The surface this binder covers on its target, a dTDP-4-dehydrorhamnose 3,5-epimerase from Acetobacteraceae, is made mostly of loops, with a short stretch of strand alongside. It offers nonpolar side chains to lean on, backbone groups to hydrogen-bond with, and several acidic residues.

The target's sequence: MDIQTFNIAGMILLTPPRFGDERGYFSETFNAARMKEIGISGPFVQDNHSLSCQRGVVRGLHCQLAPHAQGKLVRCTRGSIWDVGVDIRAGSPTFGQWVGATLSAENGSQLWIPTGFLHGFCTLSENAEVQYKCTDFWDRDCERSVRWDDPLLAIDWPVSEKDVILSEKDAAALPFSNVDDWFHI

Our starting design, a minibinder of 93 residues: MSLLGLLKDLFQRNVEKDGRVVIKFKKKLSEKVSDDILRKITKVYNRLQKVAPEKFKNAEEFAKAFLEDLKKLGLSKEVFEKIRDVLKEIAKE

Here is the predicted structure of the unmutated complex.
């Protein structure tokens, strides 16, 4: 299994091996014991799946606060996305910094977004399908959203402001400056 | 906290150290700096942060590189000088 870490402590990009021939391949995409060995701890209690029909769809930036904070293990099962995590742990040396990665059905890569991070993605293809495993249940009262295009984050989205497709909720999300007391390192 | 983290906090919290609201400081800076310019400043910061562990030995080296790249953005004298002054305070640590 290929593992990449970043200057932002806690985020992990992983690529499970594929065993294949001319018919296709087999891959173990999740094994809780193997994930724990590399610092990706559960329990994993909820899986979510999305279909985004268009290219340039942005979903995010989202998190949940305590007591229902979520770690997310994200993969793209059809098409391609650019996936991003933003460190919002007050006191972190990398507070407000982000890491993005391309996840696709072709590359089989997965991105681990720990608790204390915002999560979002941008579709790079039509009909992109995303699946992610969560370490806690969805809770409406714990949900928080931050503007995708906040200038203090300056995320290098692979879609222009002209071409981006957002929900009304994500377009109206709070500024980054409102997150100072959500998580602490 | 890294120098880069402290820099971002000081743009938000520099007013809090004086008993003033961070939002007030950010508001005054925002009045003189459009979101587009602020985004450009943040992008320079983010780019240098990606290489900071490998490229810069200390806060002073990072601050010098950051200021050099900011000169390319065509910032007003007032905005540039405020950023420089913040970086000087951080470098004393």
């Amino acid at each position: 299994m290929d593992i990449q870490t970043f200057n932002i402590a806690g985020m992990i990009l992983l690529t499970p091996p594929r065993f294949g021939d001319e018919r296709g391949y087999f891959s173990e995409t999740f094994n809780a014991a193997r994930m724990k060995e590399i610092g990706i701890s559960g329990p994993f209690v909820q899986d979510n799946h999305s279909l985004s029909c268009q290219r340039g769809v942005v979903r995010g930036l989202h998190c949940q606060l305590a007591p229902h904070a979520q770690g997310k293990l994200v993969r793209c099962t059809r098409g391609s996305i650019w996936d991003v995590g933003v460190d919002i742990r007050a006191g972190s040396p990398t507070f407000g910094q982000w890491v993005g990665a391309t996840l696709s059905a072709e590359n089989g890569s997965q991105l681990w977004i720990p608790t204390g991070f915002l999560h979002g993605f941008c579709t790079l293809s039509e009909n992109a399908e995303v699946q992610y495993k969560c370490t806690d249940f969805w809770d409406r009262d714990c949900e928080r959203s931050v503007r995708w295009d906040d200038p203090l984050l300056a995320i290098d989205w692979p879609v222009s402001e002209k071409d981006v497709i957002l929900s009304e909720k994500d377009a109206a999300a709070l500024p980054f400056s409102n997150v100072d007391d959500w998580f602490h390192i | 906290m890294s120098l880069l983290g402290l820099l971002k906090d000081l743009f938000q919290r520099n007013v809090e150290k004086d008993g003033r609201v961070v939002i007030k400081f950010k508001k005054k800076l925002s009045e003189k700096v459009s979101d587009d310019i602020l985004r450009k400043i943040t992008k320079v910061y983010n780019r240098l942060q990606k290489v900071a562990p490998e490229k810069f030995k200390n806060a002073e080296e990072f601050a010098k590189a950051f200021l050099e790249d900011l000169k390319k953005l065509g910032l007003s004298k007032e905005v540039f000088e405020k950023i420089r002054d913040v970086l000087k305070e951080i470098a004393k640590e």

At the outset, the binder holds on through its third helix. Asp35, Leu38, Arg39, Thr42 and Lys43 lie across a target loop bearing Pro151, Leu152 and Ala154. Arg39, Thr42 and Asn46 hydrogen-bond to the target backbone at Asp149, Pro151 and Leu153, respectively. Lys43 forms a salt bridge with target Asp156, and the backbone of Lys50 bonds to target Asn7.

Every mutation is made in the binder, and each trial is compared with the best design so far, the current lead. All structures and changes in binding here are computed, and none has been checked by experiment.

## Trial 1: Lys26Trp

Lys26, in the second helix, only grazes target Leu152. Would swapping our starting design for the Lys26Trp variant improve predicted binding?

Yes, a large improvement, and this becomes the current lead. Trp26 rests against target Leu152, and the binder shifts: Asp18 and Gly19 gain hydrogen bonds to the target backbone at Gly91 and Ser92, while Leu38 and Thr42 leave target Leu152 and Arg39 leaves target Ala154. The broad indole ring probably covers the leucine better than a flexible, charged lysine can, and the new backbone bonds may add to the gain.

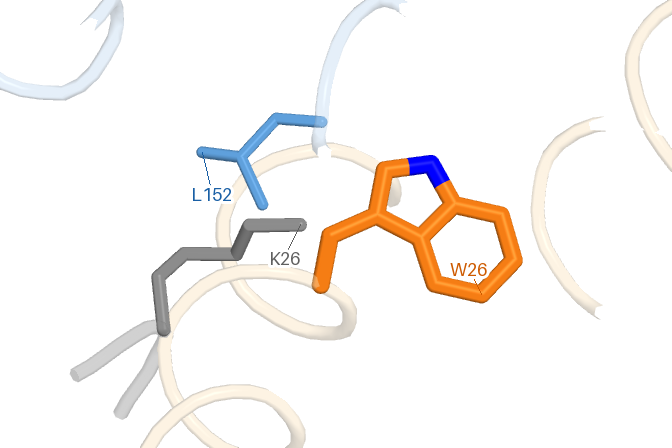
Lys26Trp beside target Leu152, with the old binder laid onto the new pose, the old side chain gray, the new one orange and the target blue. Only one of the repeated predictions is pictured each time, with dashes for its possible hydrogen bonds; the text goes by what most predictions agree on, which may be fewer bonds.

## Trial 2: Val33Ile + Gln49Asn + Arg84Glu

Gln49 leans on target Gln97, while Val33 and Arg84 have no lasting contact with the target. Does Val33Ile + Gln49Asn + Arg84Glu reduce predicted binding?

No, it holds, and the current lead stays. The shorter Asn49 still reaches target Gln97, and the other two positions remain out of contact, which may be why so little changes. Binder Asn46 loses a hydrogen bond to that same glutamine at no evident cost.

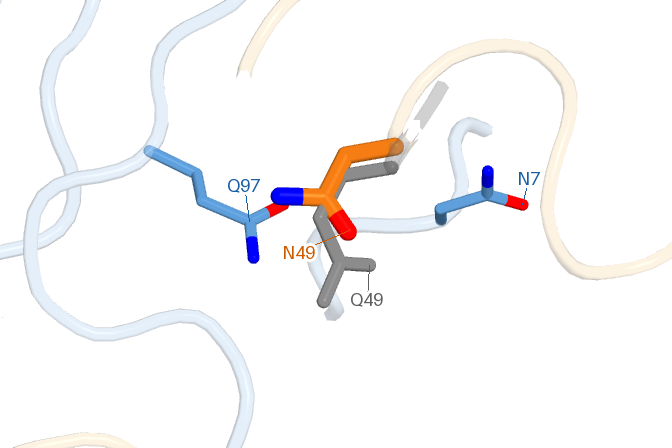
Gln49Asn with target Asn7 and Gln97.

## Trial 3: Arg39Lys

Arg39 bonds to the backbone of target Asp149 and lies against target Pro151. Suppose Arg39Lys were present. Would we expect a poorer binder?

Yes, a far poorer one is predicted. Lys39 keeps the proline contact but loses the backbone bond. The bond from Asn46 to target Gln97 also goes, though it did so harmlessly in trial 2. Positive charge alone seems insufficient: arginine's longer reach and flat, hydrogen-donating tip probably suit this loop.

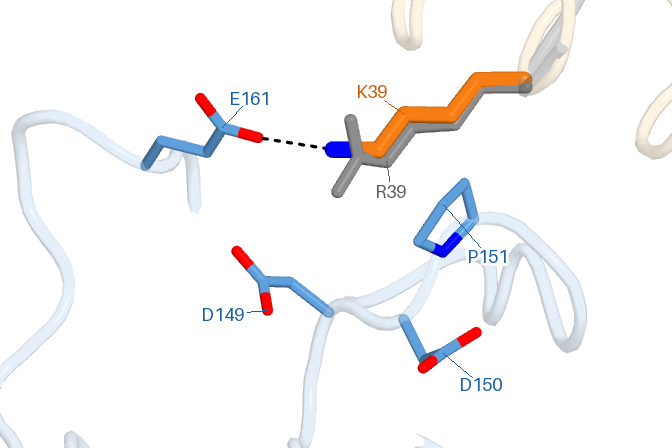
Arg39Lys with target Asp149, Asp150 and Pro151.

## Trial 4: Lys27Arg + Asn46His + Gln49His

Lys27 brushes target Leu152 and Ser177, Asn46 bonds to target Gln97 and the Leu153 backbone, and Gln49 touches target Gln97. How is the computed favourability of binding affected by Lys27Arg + Asn46His + Gln49His?

It goes down sharply, despite new contacts. Arg27 forms a salt bridge with target Asp180, His46 adds a bond to the backbone of target Leu152, and His49 reaches target Asn7 and Thr94. However, Asp18 and Gly19 lose their bonds to the target backbone. Fitting the bulkier residues may unseat that end of the interface, but we cannot single out one mutation.

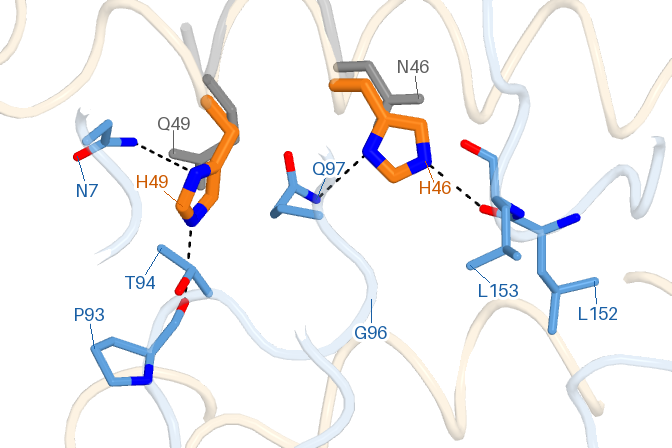
Asn46His + Gln49His with target Asn7, Thr94, Gln97, Leu152 and Leu153.

## Trial 5: Tyr45Phe

Tyr45 makes only glancing contact with target Gln97. For the Tyr45Phe variant, which way does predicted binding move, if at all?

It hardly moves, so we keep the current lead. Phe45 settles against target Gln97, while Asn46 loses its bond to that residue. The tyrosine's hydroxyl appears dispensable.

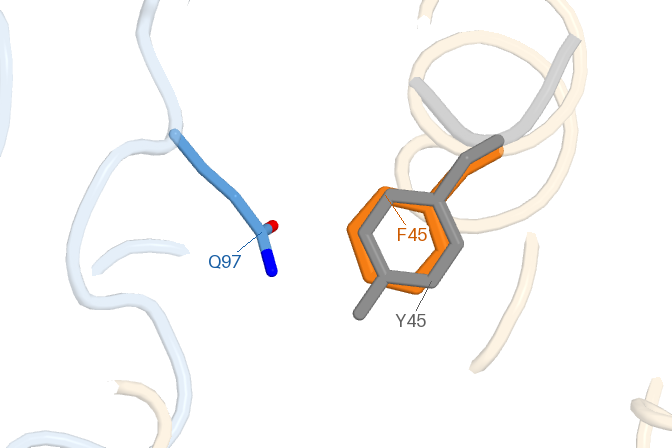
Tyr45Phe beside target Gln97.

## Trial 6: Asn14Gly + Lys17Arg + Arg20Met

Asn14 and Lys17 skim target Pro93 and Gly91, respectively, and Arg20 rests on target Ala90 and Phe95. So, Asn14Gly + Lys17Arg + Arg20Met: good idea or bad idea for binding?

Bad idea; predicted binding drops. Met20 keeps the old contacts and adds target Asp180, Ile23 gains target Gly96, and Asn46 lets go of target Gln97. These contacts do not explain the decline. Glycine may loosen the first helix, or the positive charge at position 20 may be missed beside an acidic residue.

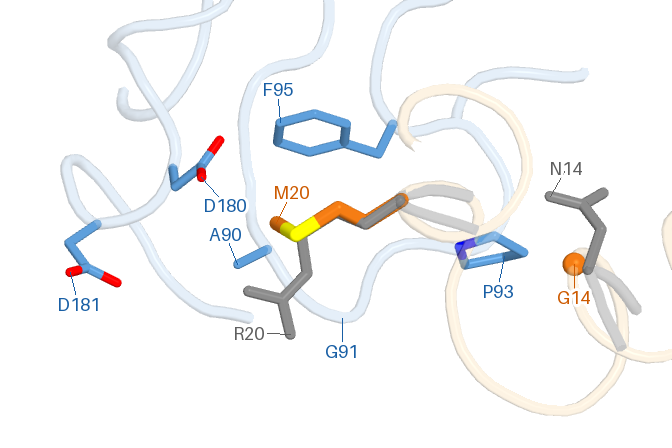
Asn14Gly + Arg20Met with target Ala90, Pro93, Phe95 and Asp180.

## Trial 7: Asp18Glu + Arg20Lys + Lys27Pro

Asp18, in a binder loop, touches target Gly91 and Ser92 and bonds to the glycine's backbone. Arg20 covers target Ala90 and Phe95, and Lys27 just reaches target Leu152 and Ser177. Would trading the current lead for Asp18Glu + Arg20Lys + Lys27Pro improve predicted binding?

No, a severe setback. The binder can no longer be placed reliably on the target, so we have no new contacts to read. Proline could disrupt the second helix, but any of the three mutations might be responsible.

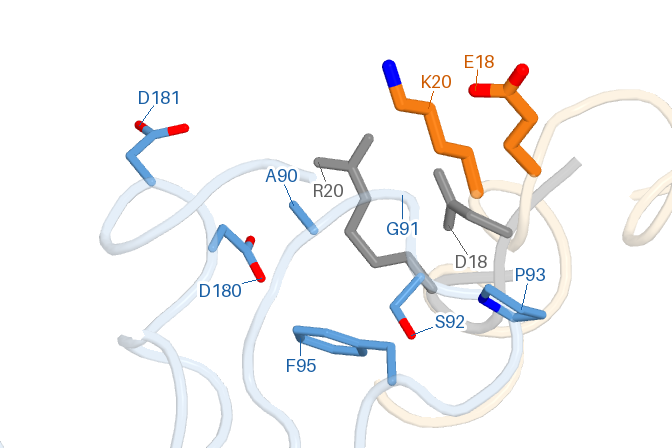
Asp18Glu + Arg20Lys with target Ala90, Gly91, Ser92 and Phe95.

## Trial 8: Arg84Glu

Arg84 sits in the fifth helix, without a regular partner on the target. Does Arg84Glu alone reduce predicted binding?

No, it holds, and the current lead is unchanged. Glu84 is also out of contact, which probably makes the charge reversal tolerable. Notice that Asp18 loses its bond to target Gly91 in this model without an apparent penalty.

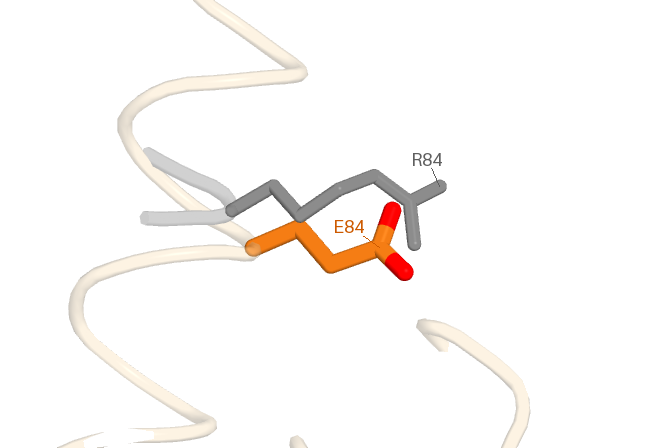
Arg84Glu, with no target residue near enough to draw.

## Trial 9: Asp18Glu

In the current lead, Asp18 nestles against target Gly91 and Ser92, bonded to the former's backbone. Suppose Asp18Glu were the only mutation. Would the modelled binder be poorer?

Yes, much poorer, with no dependable bound arrangement. The charge is the same, so the extra methylene is the likely trouble. Since trial 8 sheds the hydrogen bond harmlessly, the short aspartate may matter more for fit or for shaping the binder's loop. This mutation alone could account for trial 7.

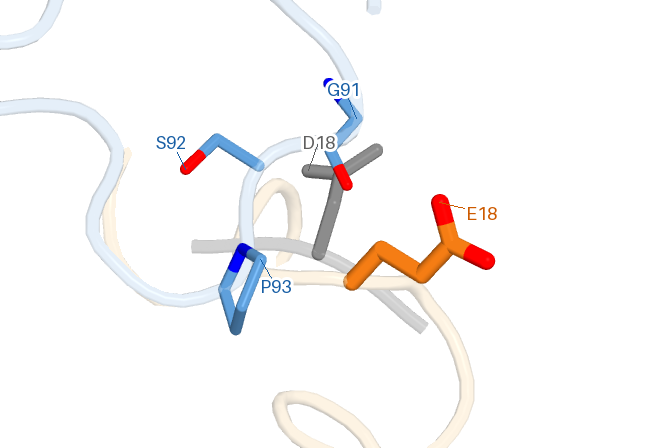
Asp18Glu with target Gly91, Ser92 and Pro93.

## Trial 10: Lys17Glu

Lys17, in the first helix, scarcely meets target Gly91. How does Lys17Glu affect the computed favourability of binding?

It goes down steeply, and the binder's position becomes uncertain. So faint a contact cannot explain this. Perhaps a negative charge next to Asp18 disturbs the binder's loop, or is unwelcome near an acidic target surface.

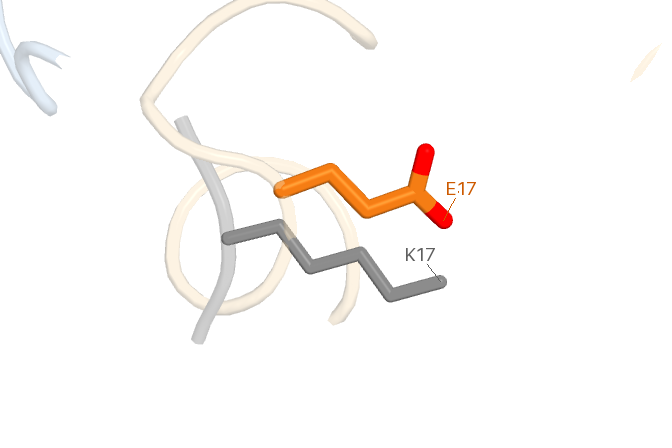
Lys17Glu, laid onto the earlier design's pose, with no target residue near enough to draw.

## Trial 11: Lys27Glu

Lys27 lightly touches target Leu152 and Ser177. For the Lys27Glu variant, what is the direction of any predicted change in binding?

Downward, by a long way, and no convincing complex emerges. Recall that arginine here reaches target Asp180 in trial 4, so glutamate might be repelled by it. That earlier variant also fares badly, however, so a positive charge here is no guarantee when other positions change.

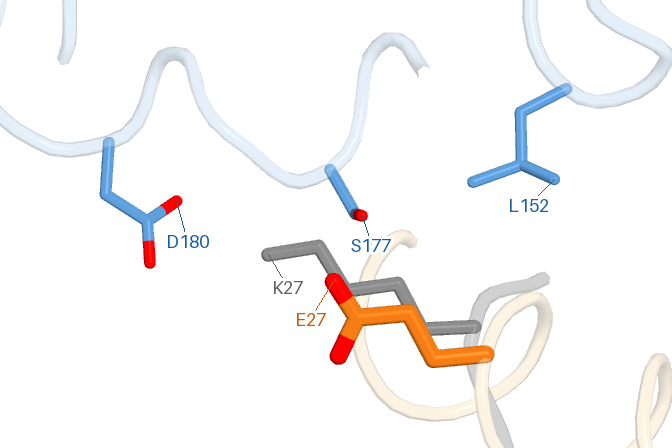
Lys27Glu with target Leu152, Ser177 and Asp180.

## Trial 12: Lys27Gly + Thr42Val + Lys50Gln

Lys27 borders target Leu152 and Ser177, Thr42 bonds to the backbone of target Pro151, and Lys50 lies along target Trp98. What about Lys27Gly + Thr42Val + Lys50Gln: good idea or bad?

Bad idea; predicted binding falls heavily. Gly27 still grazes target Leu152, Val42 trades the hydrogen bond for contact with target Ala154, and Gln50 bonds to the backbone of target Trp98. Asp18 and Asn46 lose their bonds to target Gly91 and Gln97. Glycine may weaken the second helix, or the lysine's contact with tryptophan may be missed, but this trial cannot separate the causes.

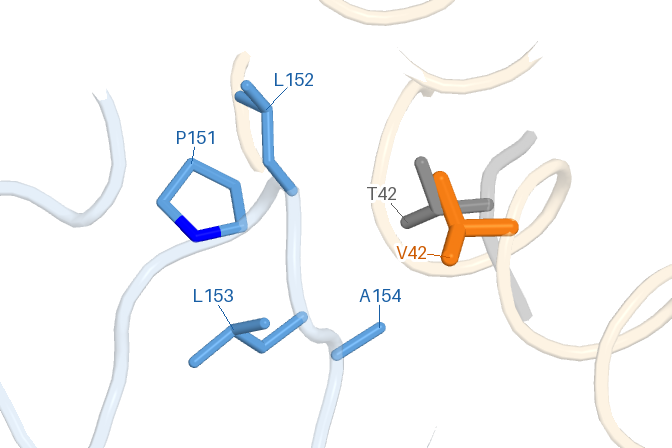
Thr42Val with target Pro151, Leu152, Leu153 and Ala154.

## Trial 13: Leu38Ile + Arg39Lys + Lys50Glu

Leu38 and Arg39 press on target Pro151, Arg39 also bonds to the target backbone at Asp149, and Lys50 meets target Trp98. Would replacing the current lead with Leu38Ile + Arg39Lys + Lys50Glu improve predicted binding?

No, a major setback, leaving no trustworthy picture of the interface. Arg39Lys is very damaging alone and may be enough here, so we learn little about its companions.

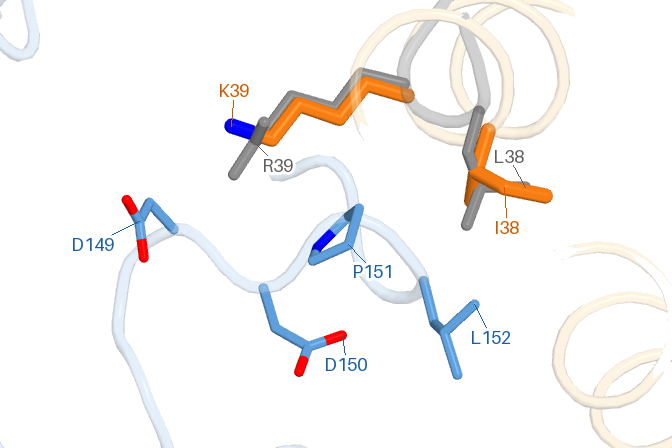
Leu38Ile + Arg39Lys with target Asp149, Asp150, Pro151 and Leu152.

## Trial 14: Leu38Ile + Tyr45Arg + Asn46Lys

Leu38 touches target Pro151, Tyr45 skims target Gln97, and Asn46 bonds to target Gln97 and the Leu153 backbone. Does Leu38Ile + Tyr45Arg + Asn46Lys reduce predicted binding?

Yes, greatly, and the model cannot settle on a placement. A long lysine may be unable to reproduce the compact asparagine's backbone bond, and two added positive charges may crowd the helix. Isoleucine's branching could also hurt, but none of these effects is isolated.

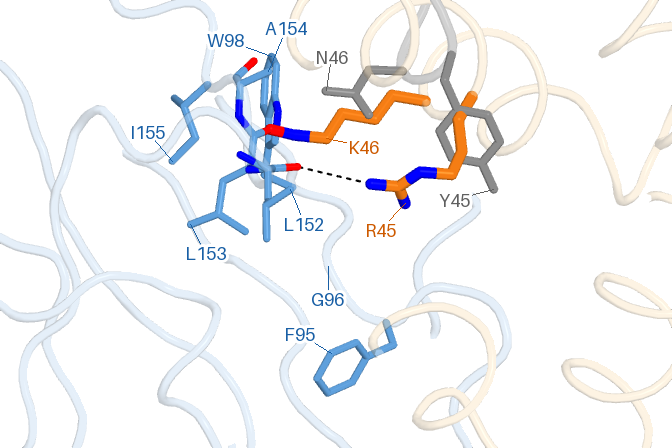
Tyr45Arg + Asn46Lys with target Phe95, Gly96, Trp98 and Leu153.

## Trial 15: Ile23Val + Trp26Tyr + Thr42Asp

Ile23 sits against target Phe95 and Phe176, Trp26 covers target Leu152, and Thr42 bonds to the target backbone at Pro151. Suppose we make Ile23Val + Trp26Tyr + Thr42Asp. Would we expect a poorer binder?

Yes, the prediction is far poorer, and the complex too uncertain to interpret. Shrinking two side chains probably thins the nonpolar contact, while a charged aspartate cannot donate a hydrogen bond to proline's carbonyl and would be costly to bury. Either effect could contribute.

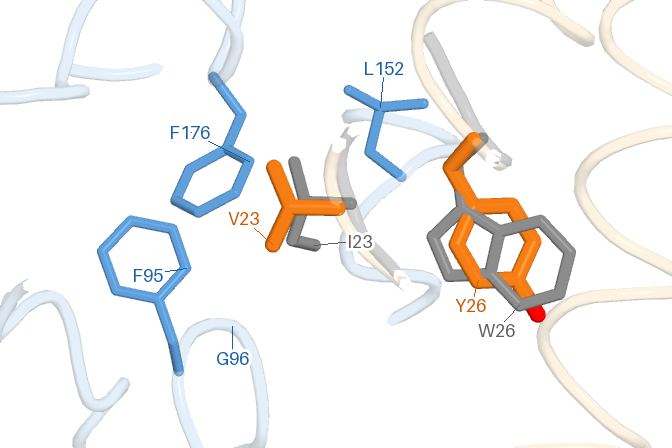
Ile23Val + Trp26Tyr, laid onto the earlier design's pose, with target Phe95, Gly96, Leu152 and Phe176.

## Trial 16: Thr42Val + Tyr45Phe + Asp85Glu

Thr42 has its bond to the target's Pro151 backbone, Tyr45 brushes target Gln97, and Asp85 makes no persistent contact. How is the computed favourability of binding affected by Thr42Val + Tyr45Phe + Asp85Glu?

It goes up, and all three mutations join Trp26 in the current lead. Val42 rests on target Ala154, Phe45 on target Gln97, and Ile23 gains target Gly96. Glu85 stays out of contact, and Asn46 loses its bond to target Gln97.

Nonpolar contact seems to repay the lost hydrogen bonds. Tyr45Phe is neutral alone, and Thr42Val appears in the much poorer variant of trial 12, so the credit belongs to the combination.

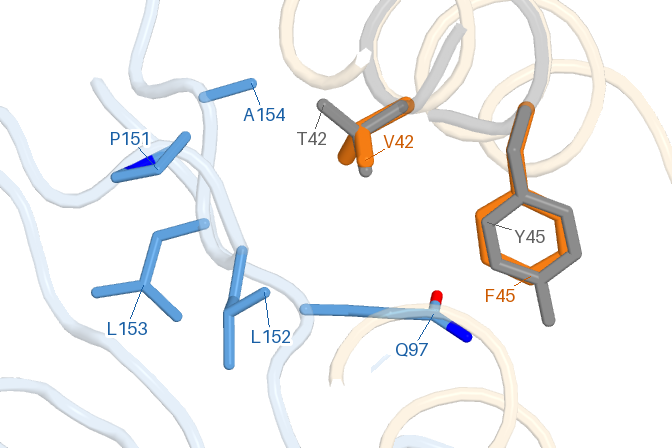
Thr42Val + Tyr45Phe with target Gln97, Pro151 and Ala154.

## Trial 17: Arg39Tyr + Lys43Met + Asn46Leu

Arg39 and Asn46 bond to the target backbone at Asp149 and Leu153, while Lys43 touches target Ala154 and pairs with target Asp156. For Arg39Tyr + Lys43Met + Asn46Leu, which way does predicted binding go, if anywhere?

Far downward, with no credible bound structure. Methionine cannot form the salt bridge, leucine's side chain cannot hydrogen-bond, and tyrosine is a poor mimic of arginine. Together they probably strip the third helix of the polar contacts that position it.

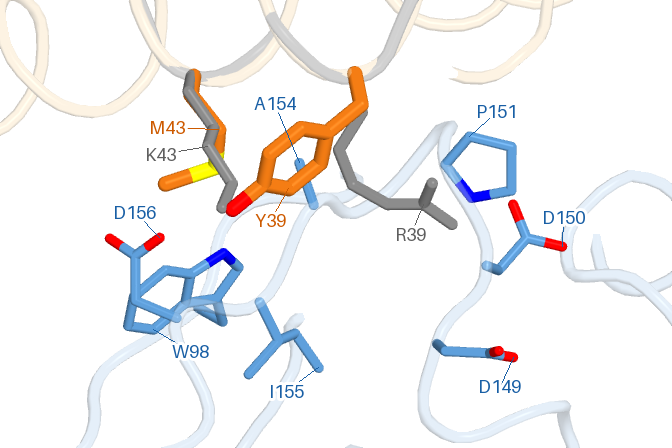
Arg39Tyr + Lys43Met, laid onto the earlier design's pose, with target Asp149, Pro151, Ala154 and Asp156.

## Trial 18: Asn14Ile + Leu38Asp + Pro53Phe

Asn14 grazes target Pro93, Leu38 leans on target Pro151, and Pro53 meets target Asn7. So, Asn14Ile + Leu38Asp + Pro53Phe: good idea or bad idea for binding?

Bad idea; predicted binding drops sharply, and where the binder sits is unclear. A charged aspartate against the target's proline ring is a plausible cause, although the bulky Phe53 or the change at position 14 may share the blame.

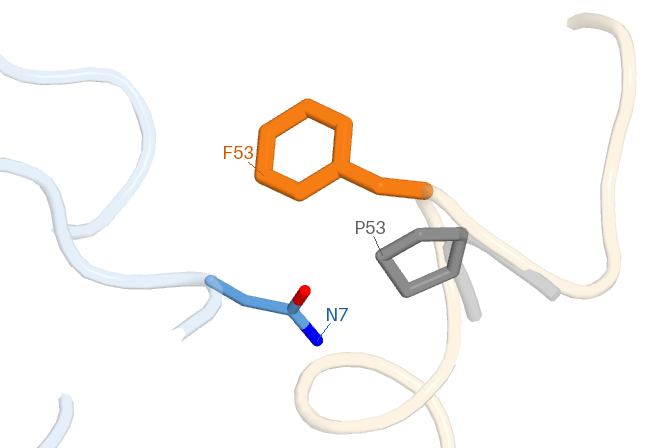
Pro53Phe beside target Asn7.

## What the target wants

The best design overall comes from trial 16 and carries Lys26Trp + Thr42Val + Tyr45Phe + Asp85Glu. It is predicted to bind far better than the start, with a confidently modelled interface.

Its sequence: MSLLGLLKDLFQRNVEKDGRVVIKFWKKLSEKVSDDILRKIVKVFNRLQKVAPEKFKNAEEFAKAFLEDLKKLGLSKEVFEKIREVLKEIAKE

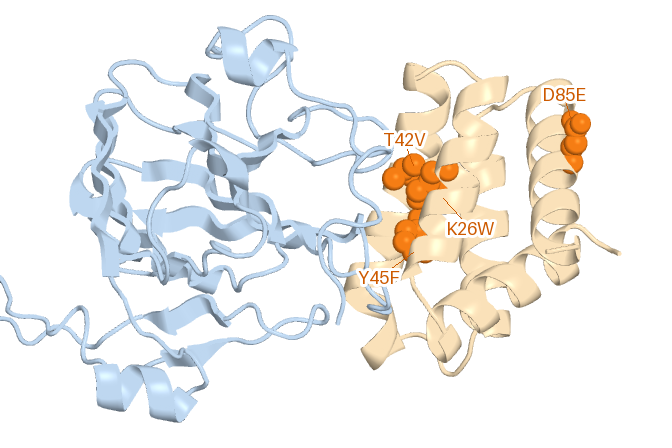
The whole final complex, with the target pale blue, the binder pale orange and the side chains that differ from the start as orange spheres.

The predictions favour nonpolar cover for the target's nonpolar side chains. The clearest case is tryptophan at binder position 26, over target Leu152. The best design also keeps Ile23 against target Phe95 and Phe176, and Leu38 against target Pro151. Val42 on target Ala154 and Phe45 on target Gln97 are favoured as part of a combination.

They also favour polar residues of just the right length along the target's loops: arginine at 39 for the backbone of target Asp149, and aspartate at 18 beside target Gly91. The bonds from Gly19, Lys43 and Asn46 to target Ser92, Asp156 and Leu153 look worth keeping, as do Arg20 on target Phe95 and Lys50 on target Trp98, though none is tested alone. The bond from Asn46 to target Gln97 appears expendable, and position 84 tolerates a charge reversal.

The predictions argue against glutamate at binder positions 17 and 27 and, less directly, against glycine or proline in the first two helices and aspartate at 38 or 42. Above all, they disfavour changing the reach of Asp18 or Arg39, where even a replacement of the same charge brings a large loss of predicted binding.